Designing a minibinder for a BRA-3-like lectin

The target is lectin BRA-3-like from Branchiostoma floridae, or one domain of it: MPVPQKIYNMSQCFVAYIMTFAVLWSTTDGMPTNKAQCPEGYTDGQFAELCFRHVRTPLPYGKAAAECDSDGGKLITDKNRAKHNYLLKRDFAMSYWVGLDDLEEENSFVWNDGEVLTDFAPFSKTYPNQQNNDCVVLSRLTDMEWLPSDCHQNFEFVCQKELLW

The starting binder has 89 residues: NEEKKYKKRIEKLFQKIDDLLKKSDNERLNDEMEQTIRALKKKVKQSSSAADLKKALQQLIKILLFFEQQVSASSSSSRRRRRRRRRRQ

The two are predicted to dock like this:
């Protein structure tokens, strides 16, 4: 039947089109909807596409950095006013390590990712850097000022990762 | 004006000390902290310049960072359970 072949092909194409369209819809629904997700063990900070893991076991700075590195994270950074204001509102800990130190060169503070300081550097004016205080704590005791502290002291810390796309 | 700022910050830190002492169940550490804070309060009361108050504030921050560290270590549940077992012997 010549006309049924055309109609049959259109029905087959319509079914195939619907199945292809349903597969595309299912693939879109099954694929990440470009909604970023945090890696296992990390929580979406709802800020700057960052994920955080709060470690409540106090450790020395070097061990805290290594703990973050162990799953591909790094110690949290506090590089700008917007993130600093965000951290003010977070309930991580009273005091905790940030990934900032002058271990390589005294008074030359560097972030864990190797970036140097910008003009945003809220170091405490009342608790200044001293020669053996090479590691930085962010503390609510001083309304979230940066406090250069002894790297061998034990503080809680926060690891950060970028959201996975 | 500097003196007033430092006194206000010092007073806020003394209030935070009271909160930390309430959370700590380490009587020896708490007694040592209270003695240290009493001495520092006396020093602050005797201070006559912003420079002295700033130095007292610096010392207070250092003491509180140390105390916070000690309170966090002693609040681990395993240490509370060990103390209760020892007392029953």
């Amino acid at each position: 039947m010549p006309v049924p072949q055309k109609i049959y092909n259109m029905s087959q194409c319509f079914v195939a089109y619907i199945m292809t369209f349903a597969v595309l819809w299912s693939t879109t629904d099954g694929m990440p909807t470009n909604k970023a997700q945090c890696p296992e063990g990390y929580t979406d900070g709802q800020f700057a596409e960052l994920c955080f893991r709060h470690v409540r076991t106090p450790l020395p700075y070097g061990k805290a950095a290594a703990e973050c590195d162990s799953d591909g994270g790094k110690l949290i950074t506090d590089k700008n006013r917007a993130k600093h204001n965000y951290l003010l509102k977070r309930d991580f800990a009273m005091s905790y390590w940030v990934g900032l130190d002058d271990l390589e060169e005294e008074n030359s503070f560097v972030w864990n990712d190797g970036e140097v300081l910008t003009d945003f550097a809220p170091f405490s004016k009342t608790y200044p850097n001293q020669q053996n205080n090479d590691c930085v704590v962010l503390s609510r005791l001083t309304d979230m000022e940066w406090l250069p502290s002894d790297c061998h002291q034990n503080f809680e810390f926060v690891c950060q990762k970028e959201l996975l796309w | 004006n500097e003196e007033k700022k430092y006194k206000k910050r010092i007073e806020k830190l003394f209030q935070k000390i009271d909160d930390l002492l309430k959370k700590s169940d380490n009587e020896r550490l708490n007694d040592e902290m209270e003695q240290t804070i009493r001495a520092l309060k006396k020093k602050v009361k005797q201070s006559s310049s912003a420079a002295d108050l700033k130095k007292a504030l610096q010392q207070l921050i250092k003491i509180l960072l140390f105390f916070e560290q000690q309170v966090s270590a002693s609040s681990s549940s395993s240490r509370r359970r060990r103390r209760r077992r020892r007392r029953r012997q």

Binder helices 1 and 3 face a site made mostly of target loops. It includes the hydrophobic Met94, Tyr127, Leu141, Leu147 and Phe155, alongside the polar Ser95, Thr126, Arg140, Gln153 and Asn154. Every structure and binding effect here is computed, not observed. Each trial changes the binder and is compared with the best design so far.

Trial 1 is K54Y/L57R, on helix 3. Lys54 grazes the target's Lys125 and Thr126, and Leu57 rests on Thr126. Binding is predicted to hold steady, and the starting design stays. The pose shifts, however: Tyr54 meets target Lys74, Asn112 and Asp113, while Arg57 forms salt bridges with Asp101 and Glu104. The new positive charge finds acidic partners, apparently with no net benefit.

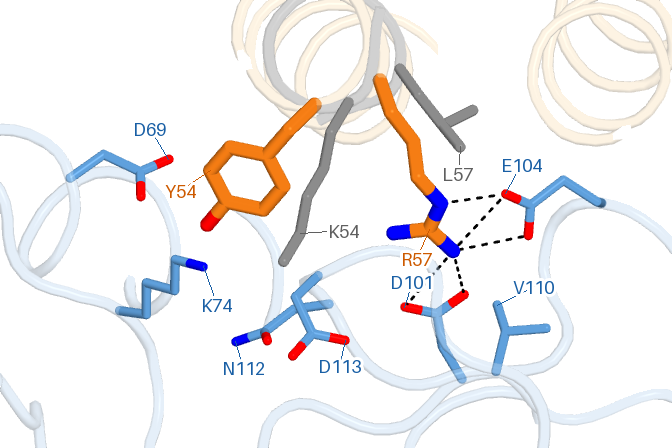
K54Y/L57R near target Lys74, Asp101, Glu104 and Asp113, with the old binder laid onto the new pose, old side chains gray, new ones orange and target residues blue. In every panel, a dashed line is a polar contact in that particular model; some don't hold up in repeat predictions, and the text doesn't count them.

Trial 2 is D19E/Q69S. Asp19, on helix 1, has no lasting contact. Gln69, on helix 3, lies against target Gln153 and Asn154 and hydrogen-bonds to the Asn154 backbone. My read is a large predicted gain in affinity, and both changes are kept. Ser69 preserves those contacts, and Glu19 brushes target Met94 and Arg140. Binder Arg9, Glu68 and Ser72 gain contacts with target Thr126, Phe155 and Pro58, respectively. The smaller serine may let the helix settle closer, though either change could be responsible.

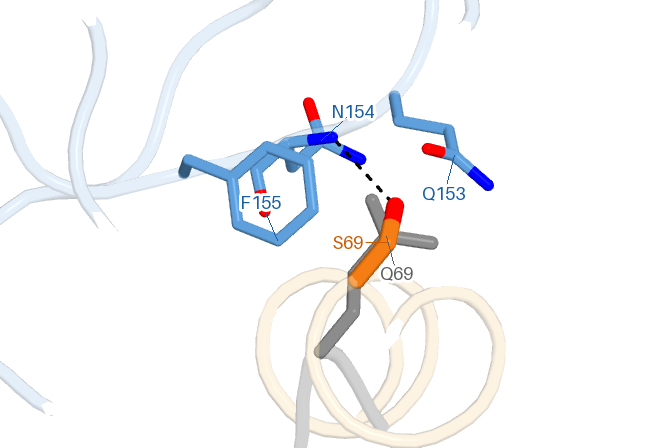
Q69S beside target Gln153, Asn154 and Phe155.

Trial 3 is I61V/L65S, on helix 3. Ile61 touches target Tyr127 and Thr142, and Leu65 nestles among Tyr127, Leu141, Leu147 and Phe155. The pair greatly weakens predicted binding and is dropped. No reliable pose emerges. Both changes remove hydrophobic bulk, and serine would put a hydroxyl in oily surroundings, which plausibly undermines the core of the interface.

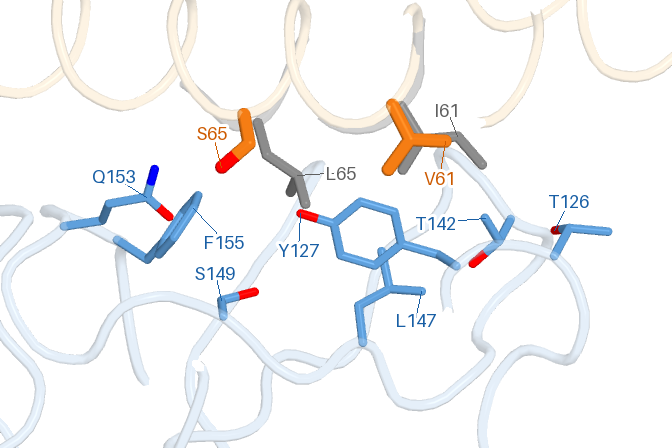
I61V/L65S laid onto the earlier design's pose, near target Tyr127, Thr142, Leu147 and Phe155.

Trial 4 is A56I/L57Y, on helix 3. Ala56 makes no regular contact, and Leu57 rests on target Thr126. The thing to know about this pair is that it strengthens the modelled interaction, so it carries forward. Ile56 stays off the target, Tyr57 lies on Thr126, and binder Tyr6 now joins it there. Fuller coverage of that threonine may help, but the two changes cannot be separated.

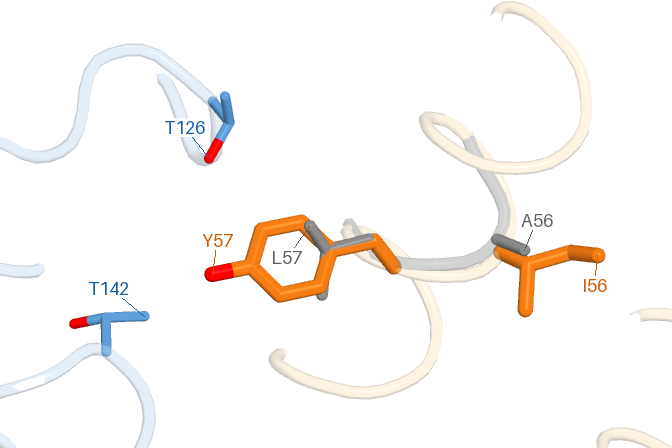
A56I/L57Y near target Thr126 and Thr142.

Trial 5 is Y6E/L65F. Tyr6, on helix 1, touches target Thr126, and Leu65 sits in the hydrophobic patch around target Leu141. Predicted binding drops sharply, and the pair is set aside. The complex cannot be placed with confidence. A rigid ring may not fit where leucine does, and losing the Tyr6 contact could also matter.

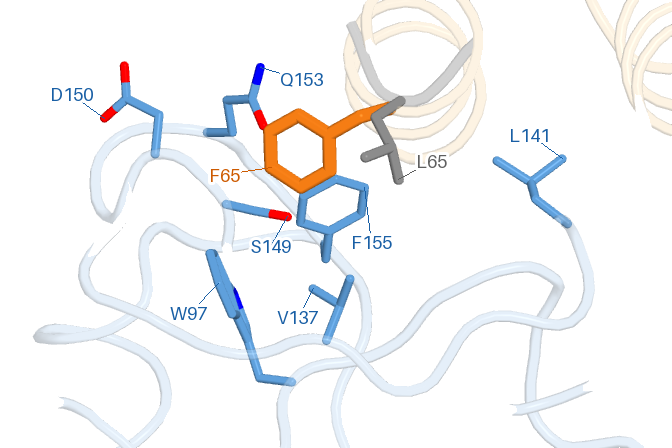
L65F laid onto the earlier design's pose, near target Trp97, Val137, Leu141 and Phe155.

Trial 6 is K16L/F66G. Lys16, on helix 1, lies against target Met94, Arg140 and Leu141, while Phe66, on helix 3, only skims Gln153. The prediction reads as a gain in affinity, and both changes join the best design so far. Leu16 keeps the same neighbors, and Gly66 remains marginal. Binder Lys12 gains a salt bridge to target Asp143, and Ile61 trades target Thr142 for Leu141, although Leu65 loses Tyr127. Leucine plausibly offers nonpolar packing without a positive charge beside Arg140, but F66G may contribute too.

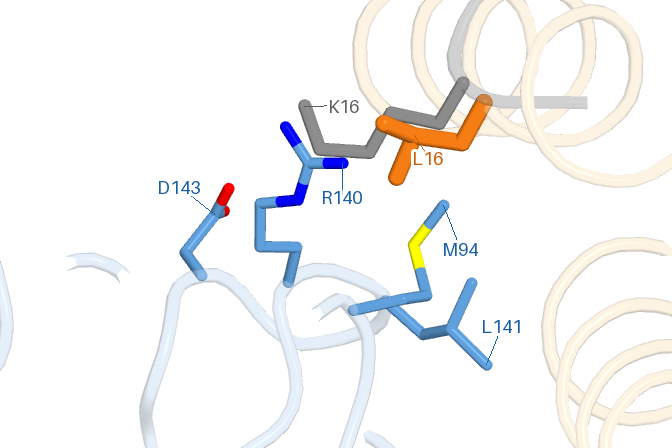
K16L beside target Met94, Arg140, Leu141 and Asp143.

Trial 7 is K4E/S72Q. Lys4, on helix 1, stays clear of the target, and Ser72, on helix 3, touches target Pro58. The changes leave predicted binding essentially unchanged and are not kept. Glu4 also stays clear, and Gln72 still meets Pro58, suggesting an edge with room to spare.

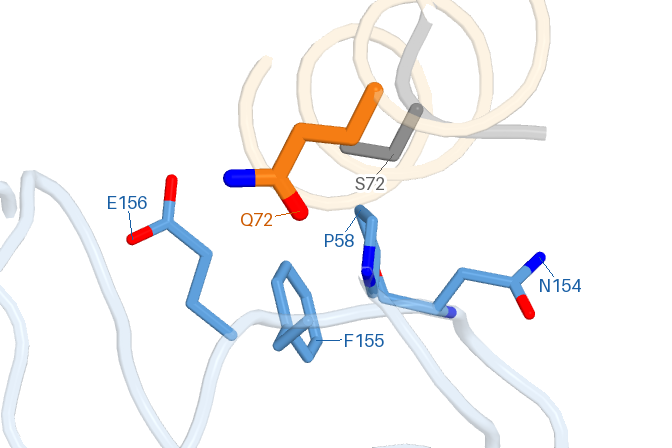
S72Q near target Pro58, Asn154 and Phe155.

Trial 8 is L20V/Y57Q. Leu20, on helix 1, touches target Met94, and Tyr57 both covers and hydrogen-bonds to target Thr126. Notice that this pair leaves the modelled interaction about where it was, so it is not adopted. Val20 and Gln57 keep the packing, though the hydrogen bond goes. Neither that bond nor an aromatic ring at position 57 appears essential.

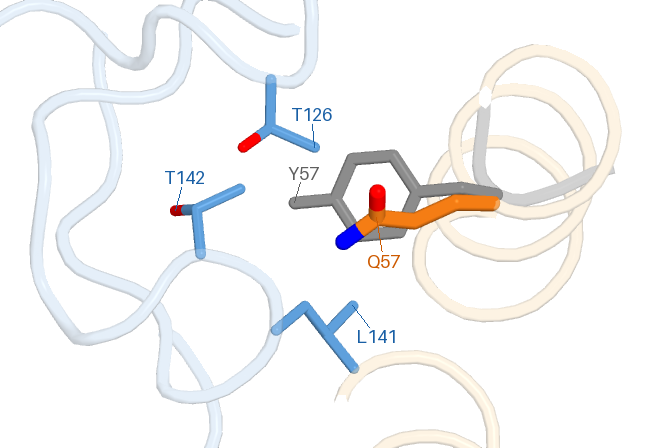
Y57Q near target Thr126, Leu141 and Thr142.

Trial 9 is L13W/Q58Y. Leu13, on helix 1, rests on target Leu141. Gln58, on helix 3, hydrogen-bonds to the target's Thr126 backbone and touches Tyr127 and Pro128. Computed binding falls steeply, and the variant is discarded. Trp13 still meets Leu141 and Tyr58 reaches target Gln130, but the backbone bond disappears. Binder Leu16 loses Arg140 and Leu141, and binder Glu19 loses the salt bridge it had by now formed with Arg140. The bulky tryptophan may push helix 1 away, with the missing bond adding to the cost.

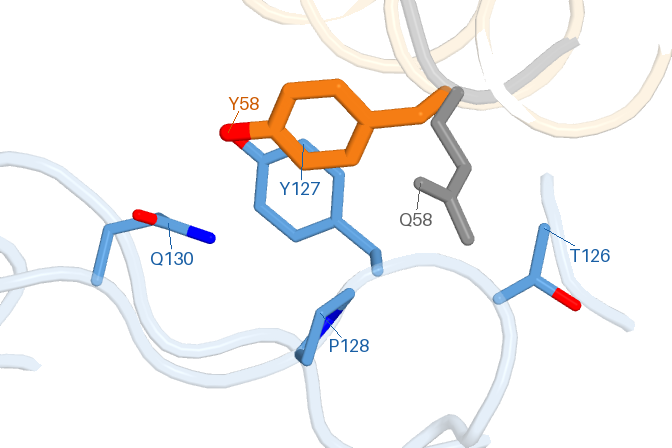
Q58Y near target Thr126, Tyr127, Pro128 and Gln130, with the old binder laid onto the new pose.

Trial 10 is L64Y/L65I, on helix 3. Both leucines touch target Leu141, and Leu65 also meets Leu147 and Phe155. I read the prediction as a large loss in affinity, and both leucines stay. Ile65 keeps its partners and Tyr64 adds target Met94, yet binder Lys12 loses its salt bridge and Leu16 leaves target Arg140 and Leu141. A larger ring or an earlier branch in the side chain may stop the two helices from seating together.

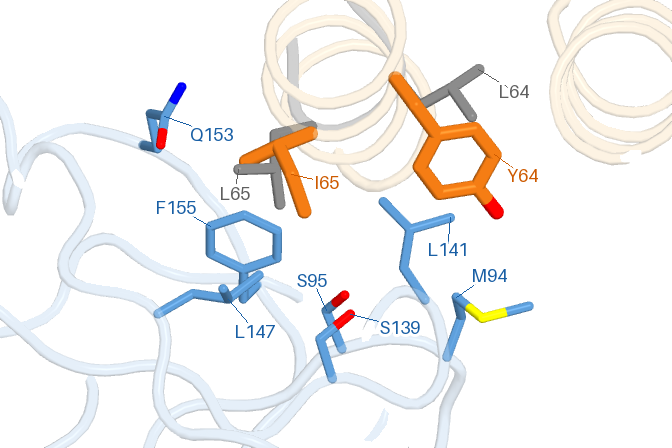
L64Y/L65I near target Met94, Leu141, Leu147 and Phe155.

Trial 11 is L13F/L65W, replacing leucines that reach target Leu141 from helices 1 and 3. The pair severely weakens predicted binding and is rejected. No dependable pose results. Crowding is a likely cause, consistent with the earlier aromatic changes at both positions.

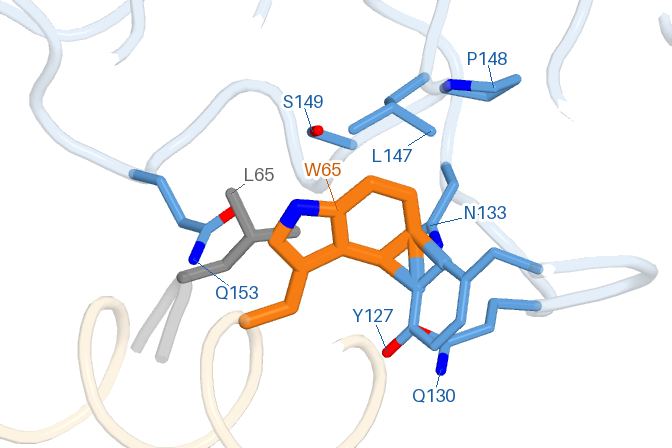
L65W near target Tyr127, Leu147, Ser149 and Gln153.

Trial 12 is R9K/S72A. Arg9, on helix 1, touches target Thr126 and forms a salt bridge with Asp143, while Ser72 meets target Pro58. What matters here is that the modelled interaction hardly moves, so the best design so far stands. Lys9 loses Thr126 but keeps the salt bridge, and Ala72 still touches Pro58. Either positive side chain seems adequate at position 9.

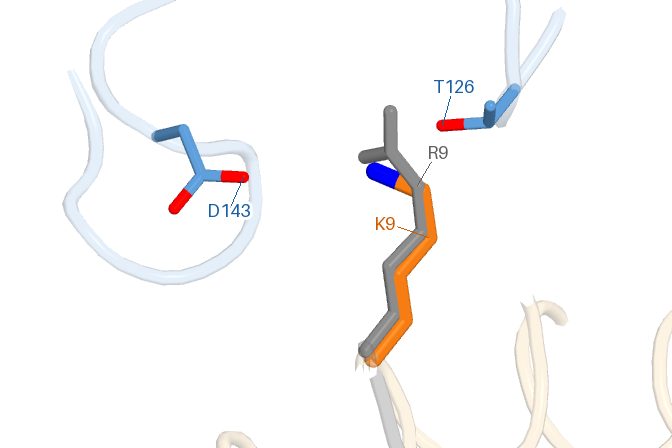
R9K beside target Thr126 and Asp143.

Trial 13 is E68L/S69H, on helix 3. Glu68 lies against target Met94, Ser95 and Phe155 and hydrogen-bonds to both the side chain and backbone of Ser95. Ser69 bonds to the target's Asn154 backbone. Binding drops heavily in the model, and neither change is retained. The pose becomes uncertain. Leucine's side chain cannot form hydrogen bonds, and histidine may crowd the neighboring loop.

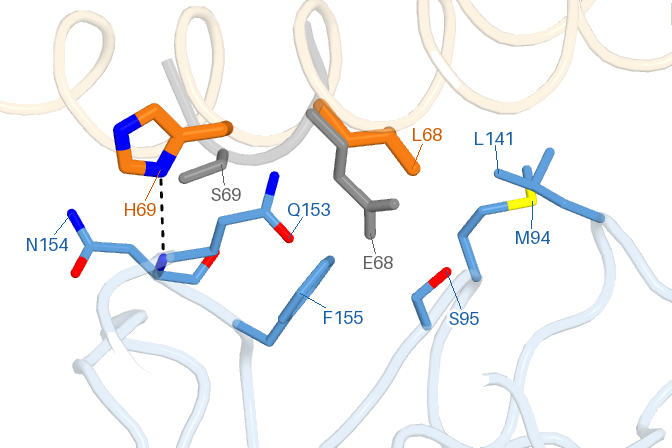
E68L/S69H near target Met94, Ser95, Gln153, Asn154 and Phe155.

Trial 14 is R28A/E68A. Arg28, on helix 2, has no consistent contact, while Glu68 holds target Ser95. My read is a large predicted loss in affinity, so the pair is left behind. Ala28 remains off the interface, and Ala68 merely grazes target Asn154 and Phe155. Losing the glutamate's bonds and packing is the likelier cause.

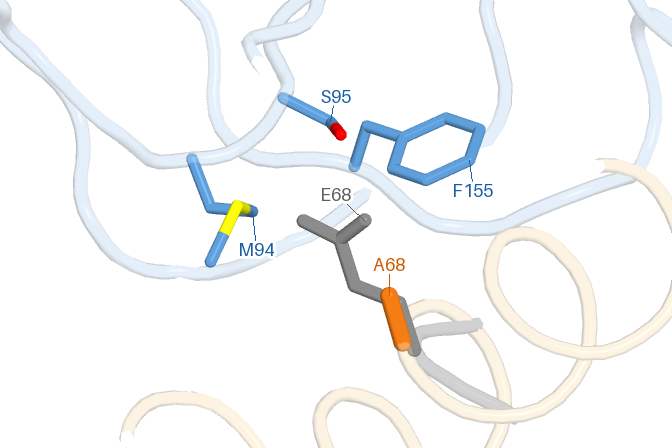
E68A near target Met94, Ser95 and Phe155.

Trial 15 is S72A/R84G. Ser72 touches target Pro58, and Arg84 lies in a binder loop without steady contact. The changes leave computed binding much the same and are not carried forward. Ala72 keeps Pro58 and Gly84 adds no contact, again suggesting that the serine hydroxyl is dispensable.

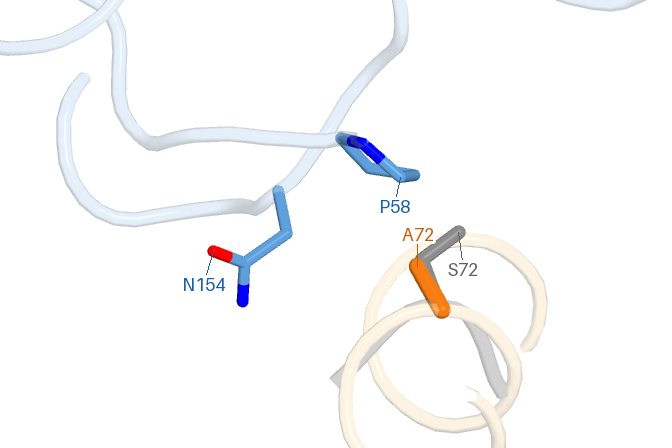
S72A beside target Pro58 and Asn154.

Trial 16 is E68A/S76A, on helix 3. Glu68 bonds to target Ser95, while Ser76 has no stable contact. The point to remember is that the modelled interaction weakens greatly, and the pair is dropped. Ala68 only brushes target Phe155, and Ala76 stays off the target. E68A has now fared alike with different noncontacting partners, which points strongly to Glu68.

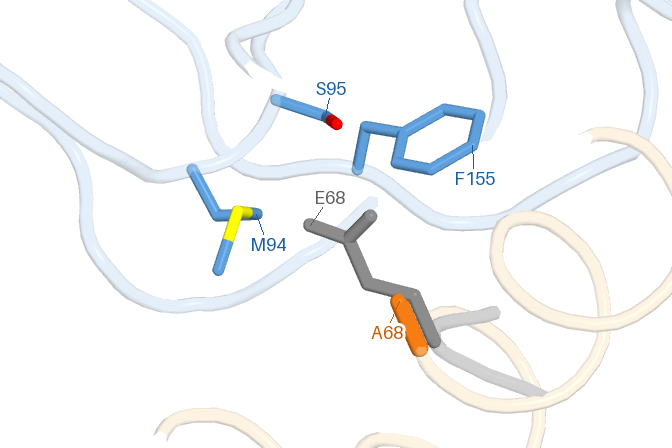
E68A beside target Met94, Ser95 and Phe155.

The best design overall comes from trial 6 and carries K16L/D19E/A56I/L57Y/F66G/Q69S. It has a confidently modelled interface and is predicted to bind far better than the start.

Its sequence is: NEEKKYKKRIEKLFQLIDELLKKSDNERLNDEMEQTIRALKKKVKQSSSAADLKKIYQQLIKILLGFESQVSASSSSSRRRRRRRRRRQ

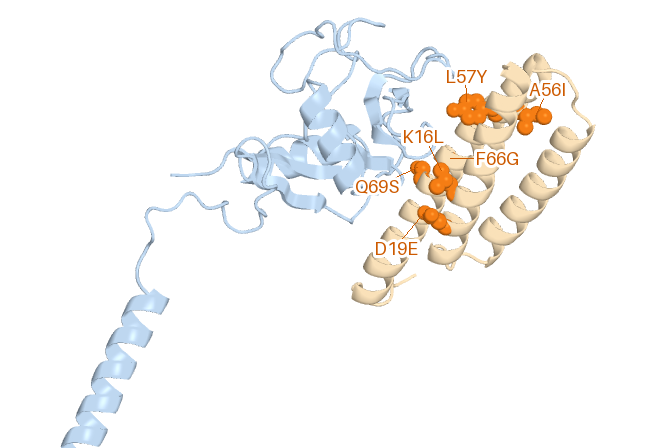
The final complex, with the target pale blue, the binder pale orange and side chains that differ from the start as orange spheres.

The predictions favor medium-sized aliphatic side chains around target Leu141, supplied by binder Leu13, Leu16, Ile61, Leu64 and Leu65, with Leu65 also reaching Leu147 and Phe155. They disfavor aromatic bulk at 13, 64 and 65, and every replacement of Leu65 fares poorly, although each comes with a second change.

Around that core, the predictions favor Glu68 bonded to target Ser95, a small polar residue at 69 for the target's Asn154 backbone, and Gln58 for its Thr126 backbone. The preferred design also sets positive residues at 9 and 12 against target Asp143, and Glu19 against target Arg140. Binder positions 20, 57 and 72 appear more forgiving. The changes to avoid are those that reshape the leucine core or strip away the hydrogen bonds of Glu68.